A tyrosine stood on a helix of the target, a DUF3168 domain-containing protein from Myroides, with a loop bearing a proline and a glutamate on one side and the edge of a β-sheet nearby. Together they formed the site for a designed nanobody. All structures and binding effects described here were predicted by computation, not measured in a laboratory.

Target sequence: MREVSEMLYKYFTSSEVFKKEMEEKLFPIYASEAKEFPFAVYNIGEVPYLTKDARSFPITLSLCYQPESYLSAIDFADKMKELVEEMDNAEWMSSQTVFDDESQYMYVNINFNVIQ

Starting nanobody, numbered sequentially along the chain: EVQLVESGGGVVQPGGSLRLSCAASGFSISDYFMYWYRQAAGIERELIASIITETRITYVDSVKGRFTISRDNSENTMYLQMNSLRAEDTGLYYCTAVAKRADFNSKDKGVYWGQGTLVTVSS

Here is the predicted structure of the unmutated complex.
């Protein structure tokens, strides 16, 4: 769990594509304090065993935008798909947008698995 | 079939006014975020006005006080009232509708565009 968290942070914050859009504003969901848009939050789900030597970590990466910036969010989500597909140990699953009435944020949720 | 059709563009003198319409079919505009974009020749599209909710309406600084976005849910139509028009307002104006929830694995990604209506402000 901690190793996956550290790997995710290093991978994305070392990417020039990610840094250009988000700088280093990548936070675990339980410690997301950033208020300046855009920023990213990640959650590492339950850990099922894929094989006896490999574990699958379901990840949700949430790209947080104001809805006025929807086109920027879509464009960056496309670049994020490429970043995930370039990971040696990752499996793209899905992505979707959600508008949250309470926070008034637009979220682009990116779902992928990390195999370790 | 989802469609957005803009109308109301034309040629107008500086200081004049135009009212653009964006008629929607195949969905209810009350369930969508609605936007106006414009594109001058050789320039990327620029967001100029949006309706996120009935109380969350935004404008780019260059049109504040001159342009008013509105919608009529019973007519399923969005409007852009443009006053005090300037030469730099010349361009192709697009309306856009965005679903509040969309699957990015689909080609449309929950985003619909009209074909645009041309506004020319010339002296």
């Amino acid at each position: 769990m901690r190793e996956v968290s550290e790997m995710l942070y290093k991978y994305f914050t070392s990417s020039e594509v990610f840094k250009k859009e988000m700088e280093e504003k990548l936070f675990p969901i339980y410690a997301s304090e950033a208020k300046e848009f855009p920023f990213a939050v990640y959650n590492i789900g339950e850990v099922p065993y894929l094989t006896k030597d490999a574990r699958s970590f379901p990840i949700t990466l949430s790209l947080c935008y104001q809805p006025e910036s929807y086109l920027s969010a879509i464009d960056f989500a496309d670049k994020m798909k490429e970043l995930v597909e370039e990971m040696d140990n990752a499996e793209w699953m899905s992505s979707q947008t959600v508008f949250d009435d309470e926070s008034q944020y637009m979220y682009v949720n990116i779902n992928f698995n990390v195999i370790q | 079939e989802v469609q957005l059709v803009e109308s109301g563009g034309g040629v107008v003198q500086p200081g004049g006014s135009l009212r653009l319409s964006c008629a929607a079919s195949g969905f209810s505009i009350s369930d969508y975020f609605m936007y106006w974009y414009r594109q001058a020749a050789g320039i990327e599209r620029e967001l100029i006005a949006s309706i996120i909710t009935e109380t969350r309406i935004t404008y780019v600084d260059s049109v504040k006080g001159r342009f008013t976005i509105s919608r009529d849910n019973s007519e399923n139509t969005m409007y852009l009232q443009m006053n005090s028009l300037r030469a730099e307002d010349t361009g192709l104006y697009y309306c856009t509708a965005v679903a509040k929830r969309a699957d990015f694995n689909s080609k449309d990604k929950g985003v619909y565009w009209g074909q645009g209506t041309l506004v020319t402000v010339s002296s």

At the start, the binder's CDR3 paired its backbone with the target strand from S95 to F99 and covered the tyrosine, Y70. CDR1 and CDR2 met the target loop at P67 and E68, while framework residues rested on target L71. Each variant was made from, and compared with, the best design so far, called the template.

The first variant carried R101Y, replacing a CDR3 arginine that only grazed target T97 and V98. The mutation was predicted to be neutral and was not kept. The tyrosine lay against target Q96 and V98, but binder F104 lost contact with target T97, which may have offset the gain.

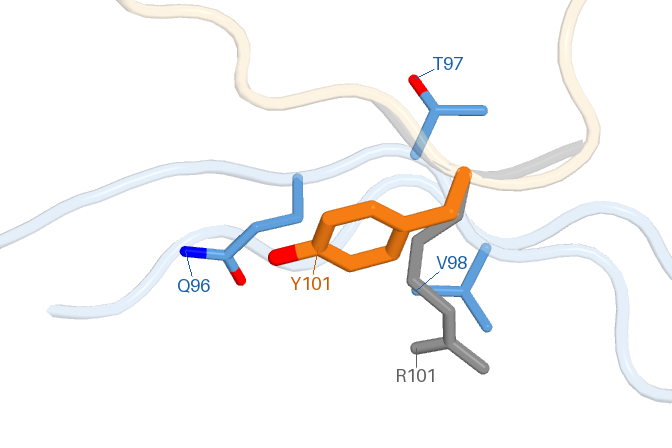
R101Y beside target Q96, T97 and V98, with the old side chain in gray, the new one in orange and target residues in blue. Dashes in these pictures mark polar contacts in a single prediction; the discussion ignores those that don't recur across predictions.

F104W enlarged a CDR3 phenylalanine lodged between target helix residues I74 and A77 and sheet residues S95, T97 and V108. Predicted affinity increased, and the variant became the template. The tryptophan retained a backbone hydrogen bond to target S95, touched Q96 and hydrogen-bonded to T97, although binder A102 lost one bond to that threonine. An indole probably suited this partly polar recess by combining a broad hydrophobic face with an NH donor.

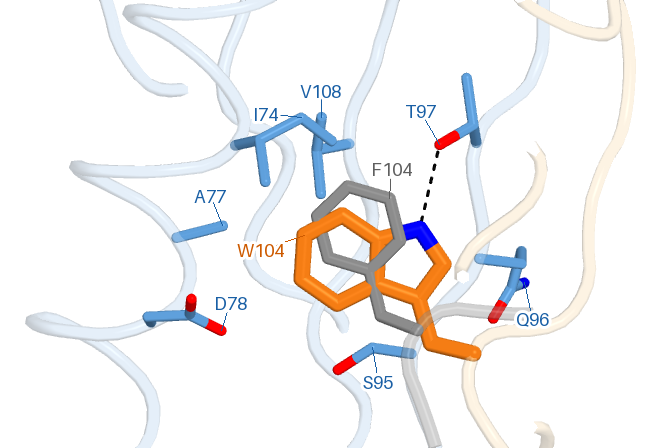
F104W among target I74, A77, S95, T97 and V108.

In CDR1, F33Y added a hydroxyl to a ring resting on target P67 and F99. It was predicted to destabilize the complex. The ring kept both partners and binder W104 gained contact with target D78, so the contacts did not explain the loss. The hydroxyl may have shed water without finding a hydrogen bond in return.

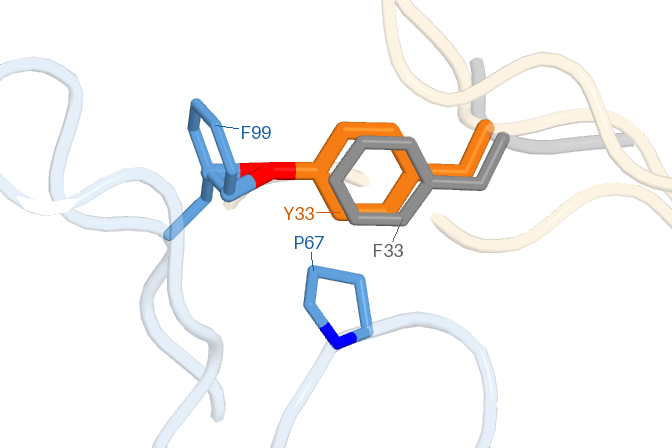
F33Y beside target P67 and F99.

R101S shortened the CDR3 arginine, which in this template hydrogen-bonded to the backbone of target F99. Predicted affinity hardly changed, and the template stood. Serine merely brushed target T97, suggesting that the arginine's bond was worth little.

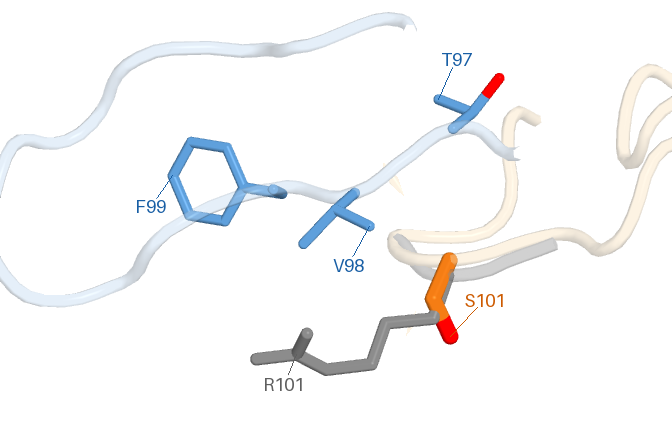
R101S near target T97, V98 and F99.

W104Y put a phenol in place of the indole that bridged the target's helix and sheet. This was predicted to be strongly deleterious. Tyrosine still touched target I74, A77, S95 and Q96, but lost V108 and the hydrogen bond to T97, and binder K100 no longer lay against target F99. Since phenylalanine had reached V108, the hydroxyl was probably ill suited to the hydrophobic part of the recess.

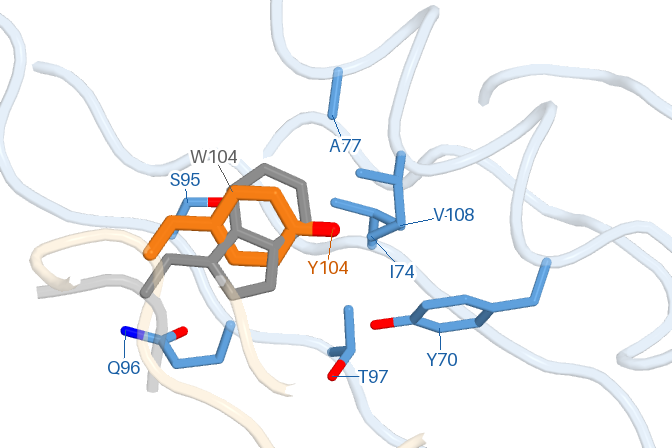
W104Y among target I74, A77, S95, T97 and V108.

W104S removed the ring system from the same recess altogether. Predicted affinity decreased. Serine formed extra hydrogen bonds with target S95 but reached none of I74, A77 or V108, and the salt bridge from binder K109 to target D78 disappeared. Polar bonds at the rim apparently could not replace buried hydrophobic surface.

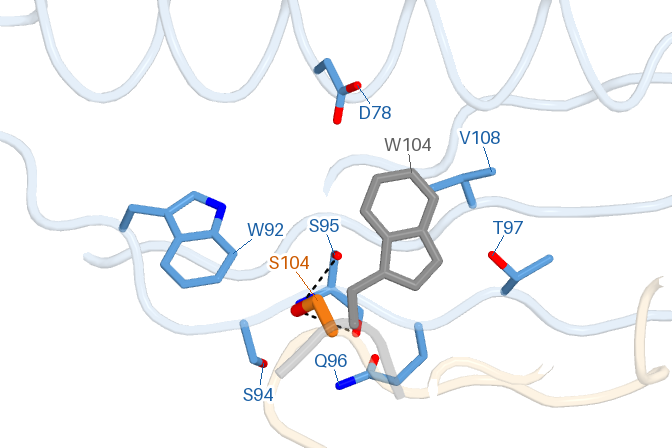
W104S near target D78, S95, T97 and V108.

In CDR2, I52N exchanged an isoleucine lying against target P67 and E68 for an amide of similar size. The mutation was predicted to be harmful. Asparagine made only glancing contact with P67, and binder V111 parted from target Y70. The proline ring likely needed a nonpolar neighbor.

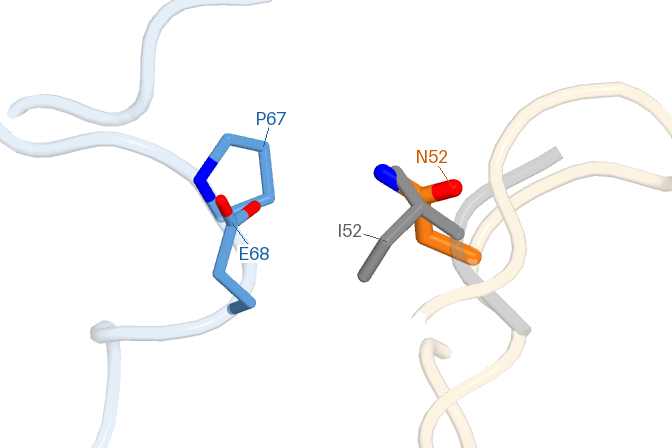
I52N beside target P67 and E68.

N105D placed a negative charge on a CDR3 residue that scarcely reached target W92. It was predicted to be harmless, but was not adopted. The aspartate had no lasting contact with the target, so its charge presumably stayed in water.

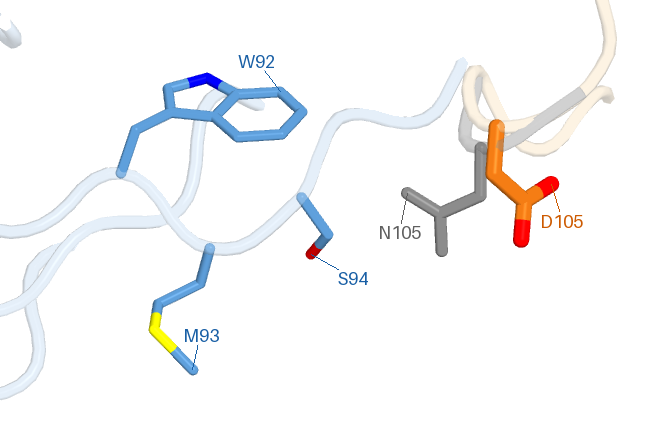
N105D near target W92, M93 and S94.

W104V substituted a small, branched hydrophobe for the tryptophan that reached target I74, A77 and V108. The complex was predicted to be less stable. Valine kept the backbone bond to target S95 but touched only S95 and Q96, and contacts gained by binder L47, A102 and K109 did not compensate. Hydrophobicity seemed insufficient without the size to span the recess.

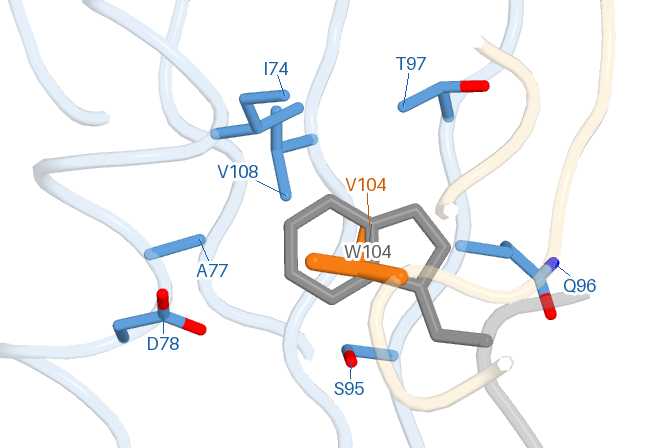
W104V among target I74, A77, S95, Q96 and V108.

A99Y introduced a large ring at a CDR3 alanine that lightly touched target T97. Predicted affinity fell sharply. The tyrosine found no steady partner, and neighboring binder K100 lost its backbone hydrogen bond to target F99. The bulk probably distorted CDR3 where it paired with the sheet.

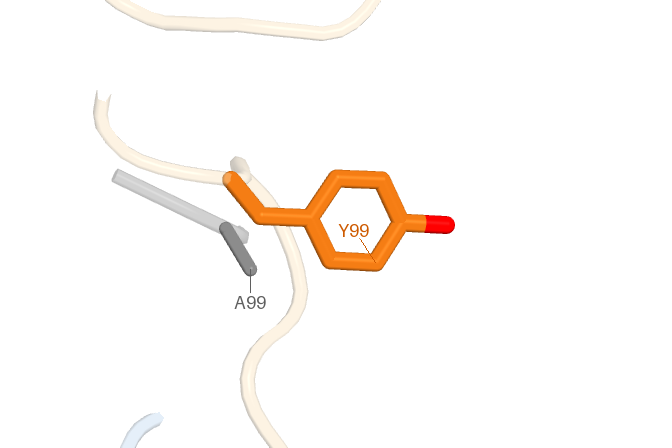
A99Y in the binder, with no target residue close enough to be drawn.

R56L replaced a CDR2 arginine that lay on target P67, formed a salt bridge with E68 and hydrogen-bonded to the backbone of target Q104. The mutation was predicted to destabilize the complex greatly. The variant could not be placed reliably on the target, leaving its contacts unknown. A plausible cause was that leucine offered the glutamate neither a charge nor a hydrogen bond.

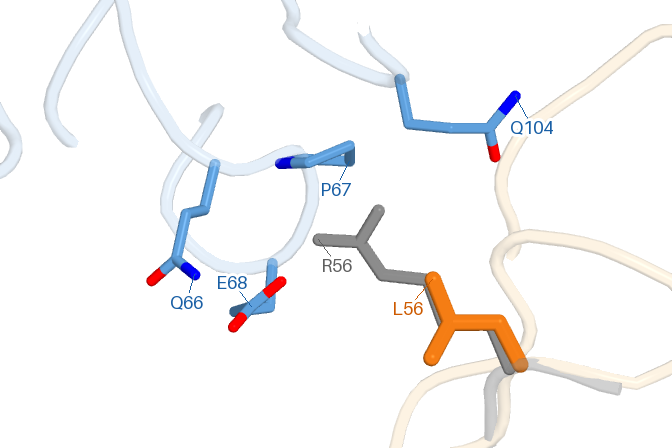
R56L with target Q66, P67, E68 and Q104.

A102N added an amide to a CDR3 alanine that was paired, backbone to backbone, with target T97. It was predicted to be deleterious. The pairing survived and binder L47 gained contact with target E68, so the contacts offered no explanation. Asparagine may have been less suited to the local backbone shape.

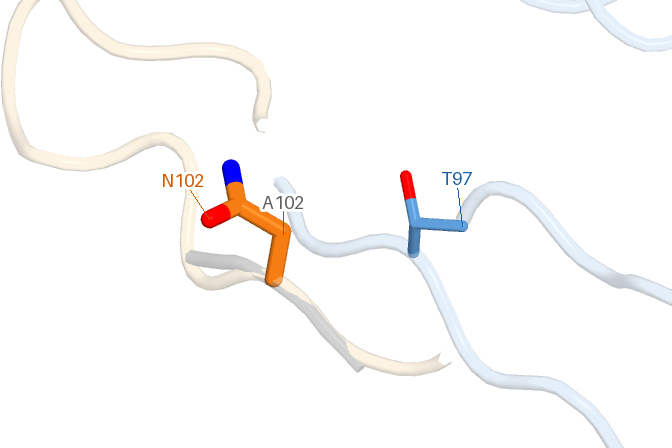
A102N beside target T97.

S50R brought a long cationic side chain to a CDR2 position where serine just reached target E68. This was predicted to be very harmful. No dependable model of the complex emerged, but the arginine may have been too bulky for the space, whatever its attraction to the glutamate.

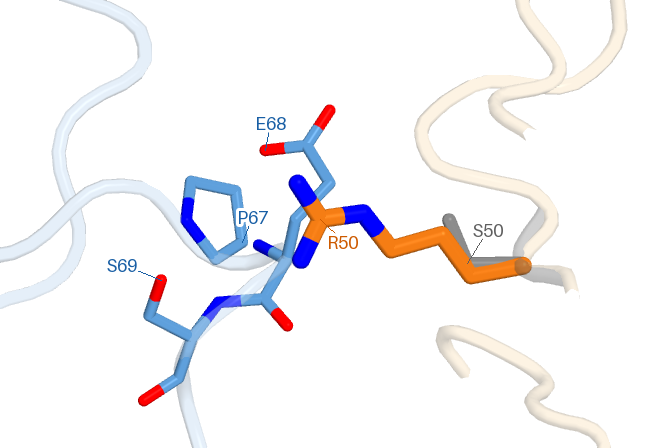
S50R laid onto the template's pose, near target P67, E68 and S69.

R101Q put an uncharged amide in place of the arginine bonded to the backbone of target F99. The predicted effect was neutral, and the template was retained. Glutamine only skimmed target T97, V98 and F99, again implying that the charge and its hydrogen bond were dispensable.

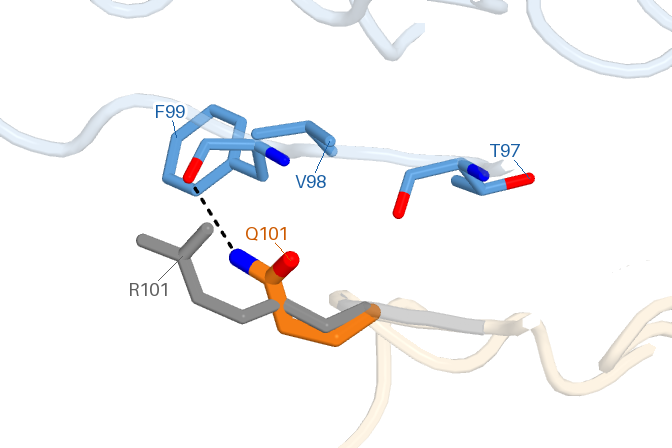
R101Q near target T97, V98 and F99.

R101Y was then made in the template containing W104, removing the same bond to target F99. It was predicted to be beneficial and was carried forward. The ring settled on target V98, probably covering nonpolar surface on the strand. The two backgrounds tested with this mutation differed only at binder position 104, so its value appeared to depend on how that residue seated CDR3.

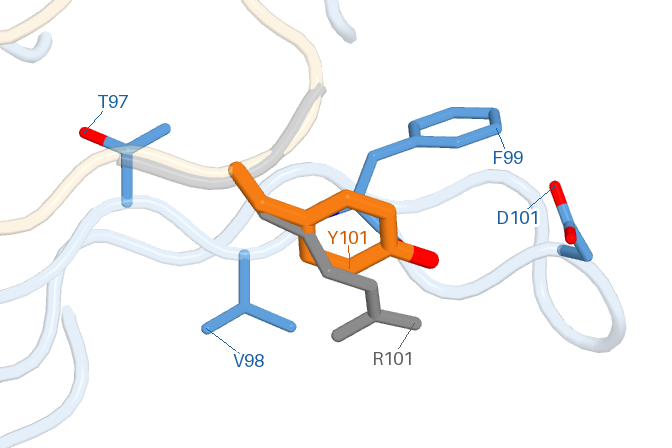
R101Y near target T97, V98, F99 and D101.

V111M lengthened a residue late in CDR3 whose only partner was target Y70. The mutation was predicted to stabilize the complex and joined the template. Methionine reached target L71 and I74 as well as Y70, and binder L47 regained contact with target E68. The flexible side chain likely followed the hydrophobic face of the helix better than valine could.

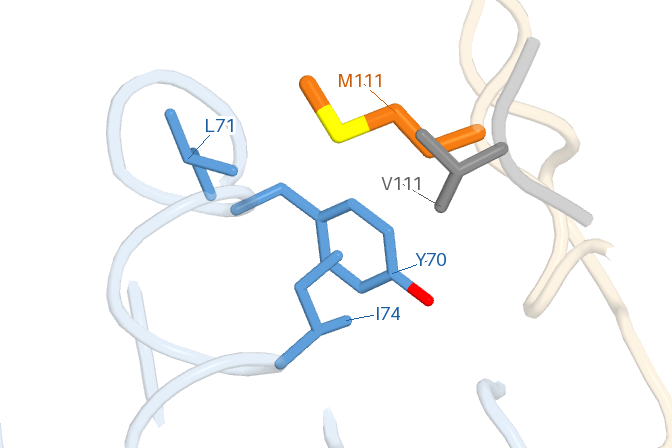
V111M beside target Y70, L71 and I74.

V98G removed the side chain of binder V98, which also rested on target Y70, at the base of CDR3. Predicted affinity increased, making this the new template. Glycine itself hardly touched Y70, but binder F33 and Y35 now closed against that ring and the backbone of binder A99 hydrogen-bonded to it. Some contacts with target M106, P67 and E68 were lost. Removing the valine probably let the tyrosine sit deeper in the binder.

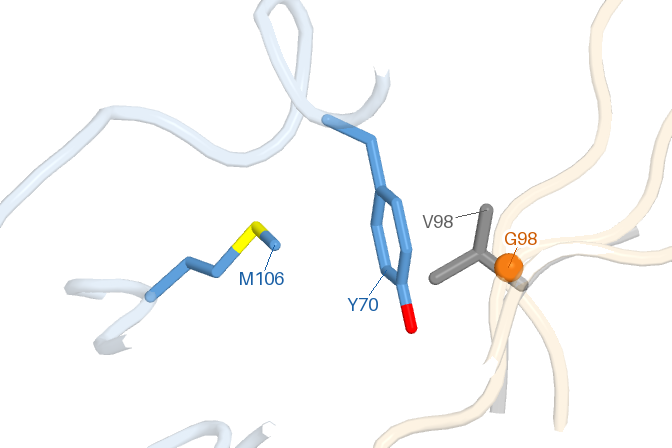
Binder V98G near target Y70 and M106.

R56H exchanged the CDR2 arginine, by now engaged only in its salt bridge with target E68, for an imidazole. It was predicted to be neutral, and arginine stayed. Histidine hydrogen-bonded to E68, suggesting that a polar partner could suffice there, although leucine had been tested in an earlier template.

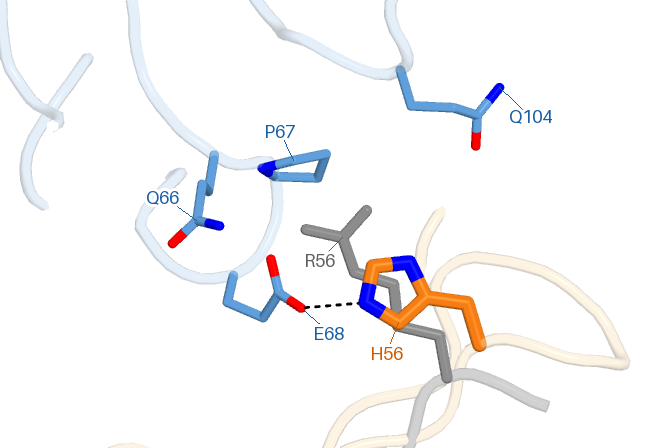
R56H near target Q66, P67, E68 and Q104.

The best design combined F104W, R101Y, V111M and V98G. Its interface was modelled with confidence, and its predicted affinity was far higher than that of the start.

Final nanobody: EVQLVESGGGVVQPGGSLRLSCAASGFSISDYFMYWYRQAAGIERELIASIITETRITYVDSVKGRFTISRDNSENTMYLQMNSLRAEDTGLYYCTAGAKYADWNSKDKGMYWGQGTLVTVSS

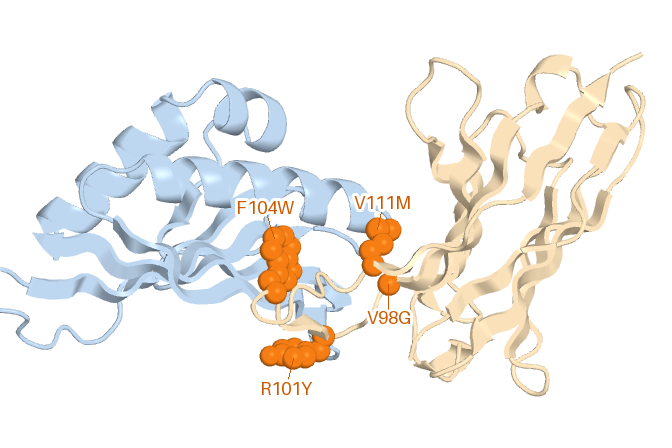
The final complex, with the target in pale blue, the binder in pale orange and the side chains that differ from the start as orange spheres.

Overall, the predictions favored a binder whose positions 100, 102 and 104 paired with the target's strand, with tryptophan at 104 spanning the recess between helix and sheet. With that anchor present, they favored tyrosine at 101 over target V98. Target Y70 was best served by room at binder position 98, a long hydrophobe at 111 and aromatic walls from F33 and Y35. The target loop called for a nonpolar residue at binder position 52 and a hydrogen-bond donor, arginine or histidine, at 56. The predictions weighed against tyrosine or small residues at binder position 104, a hydroxyl on the ring at 33, asparagine at 52 or 102, leucine at 56, and bulky replacements for S50 and A99.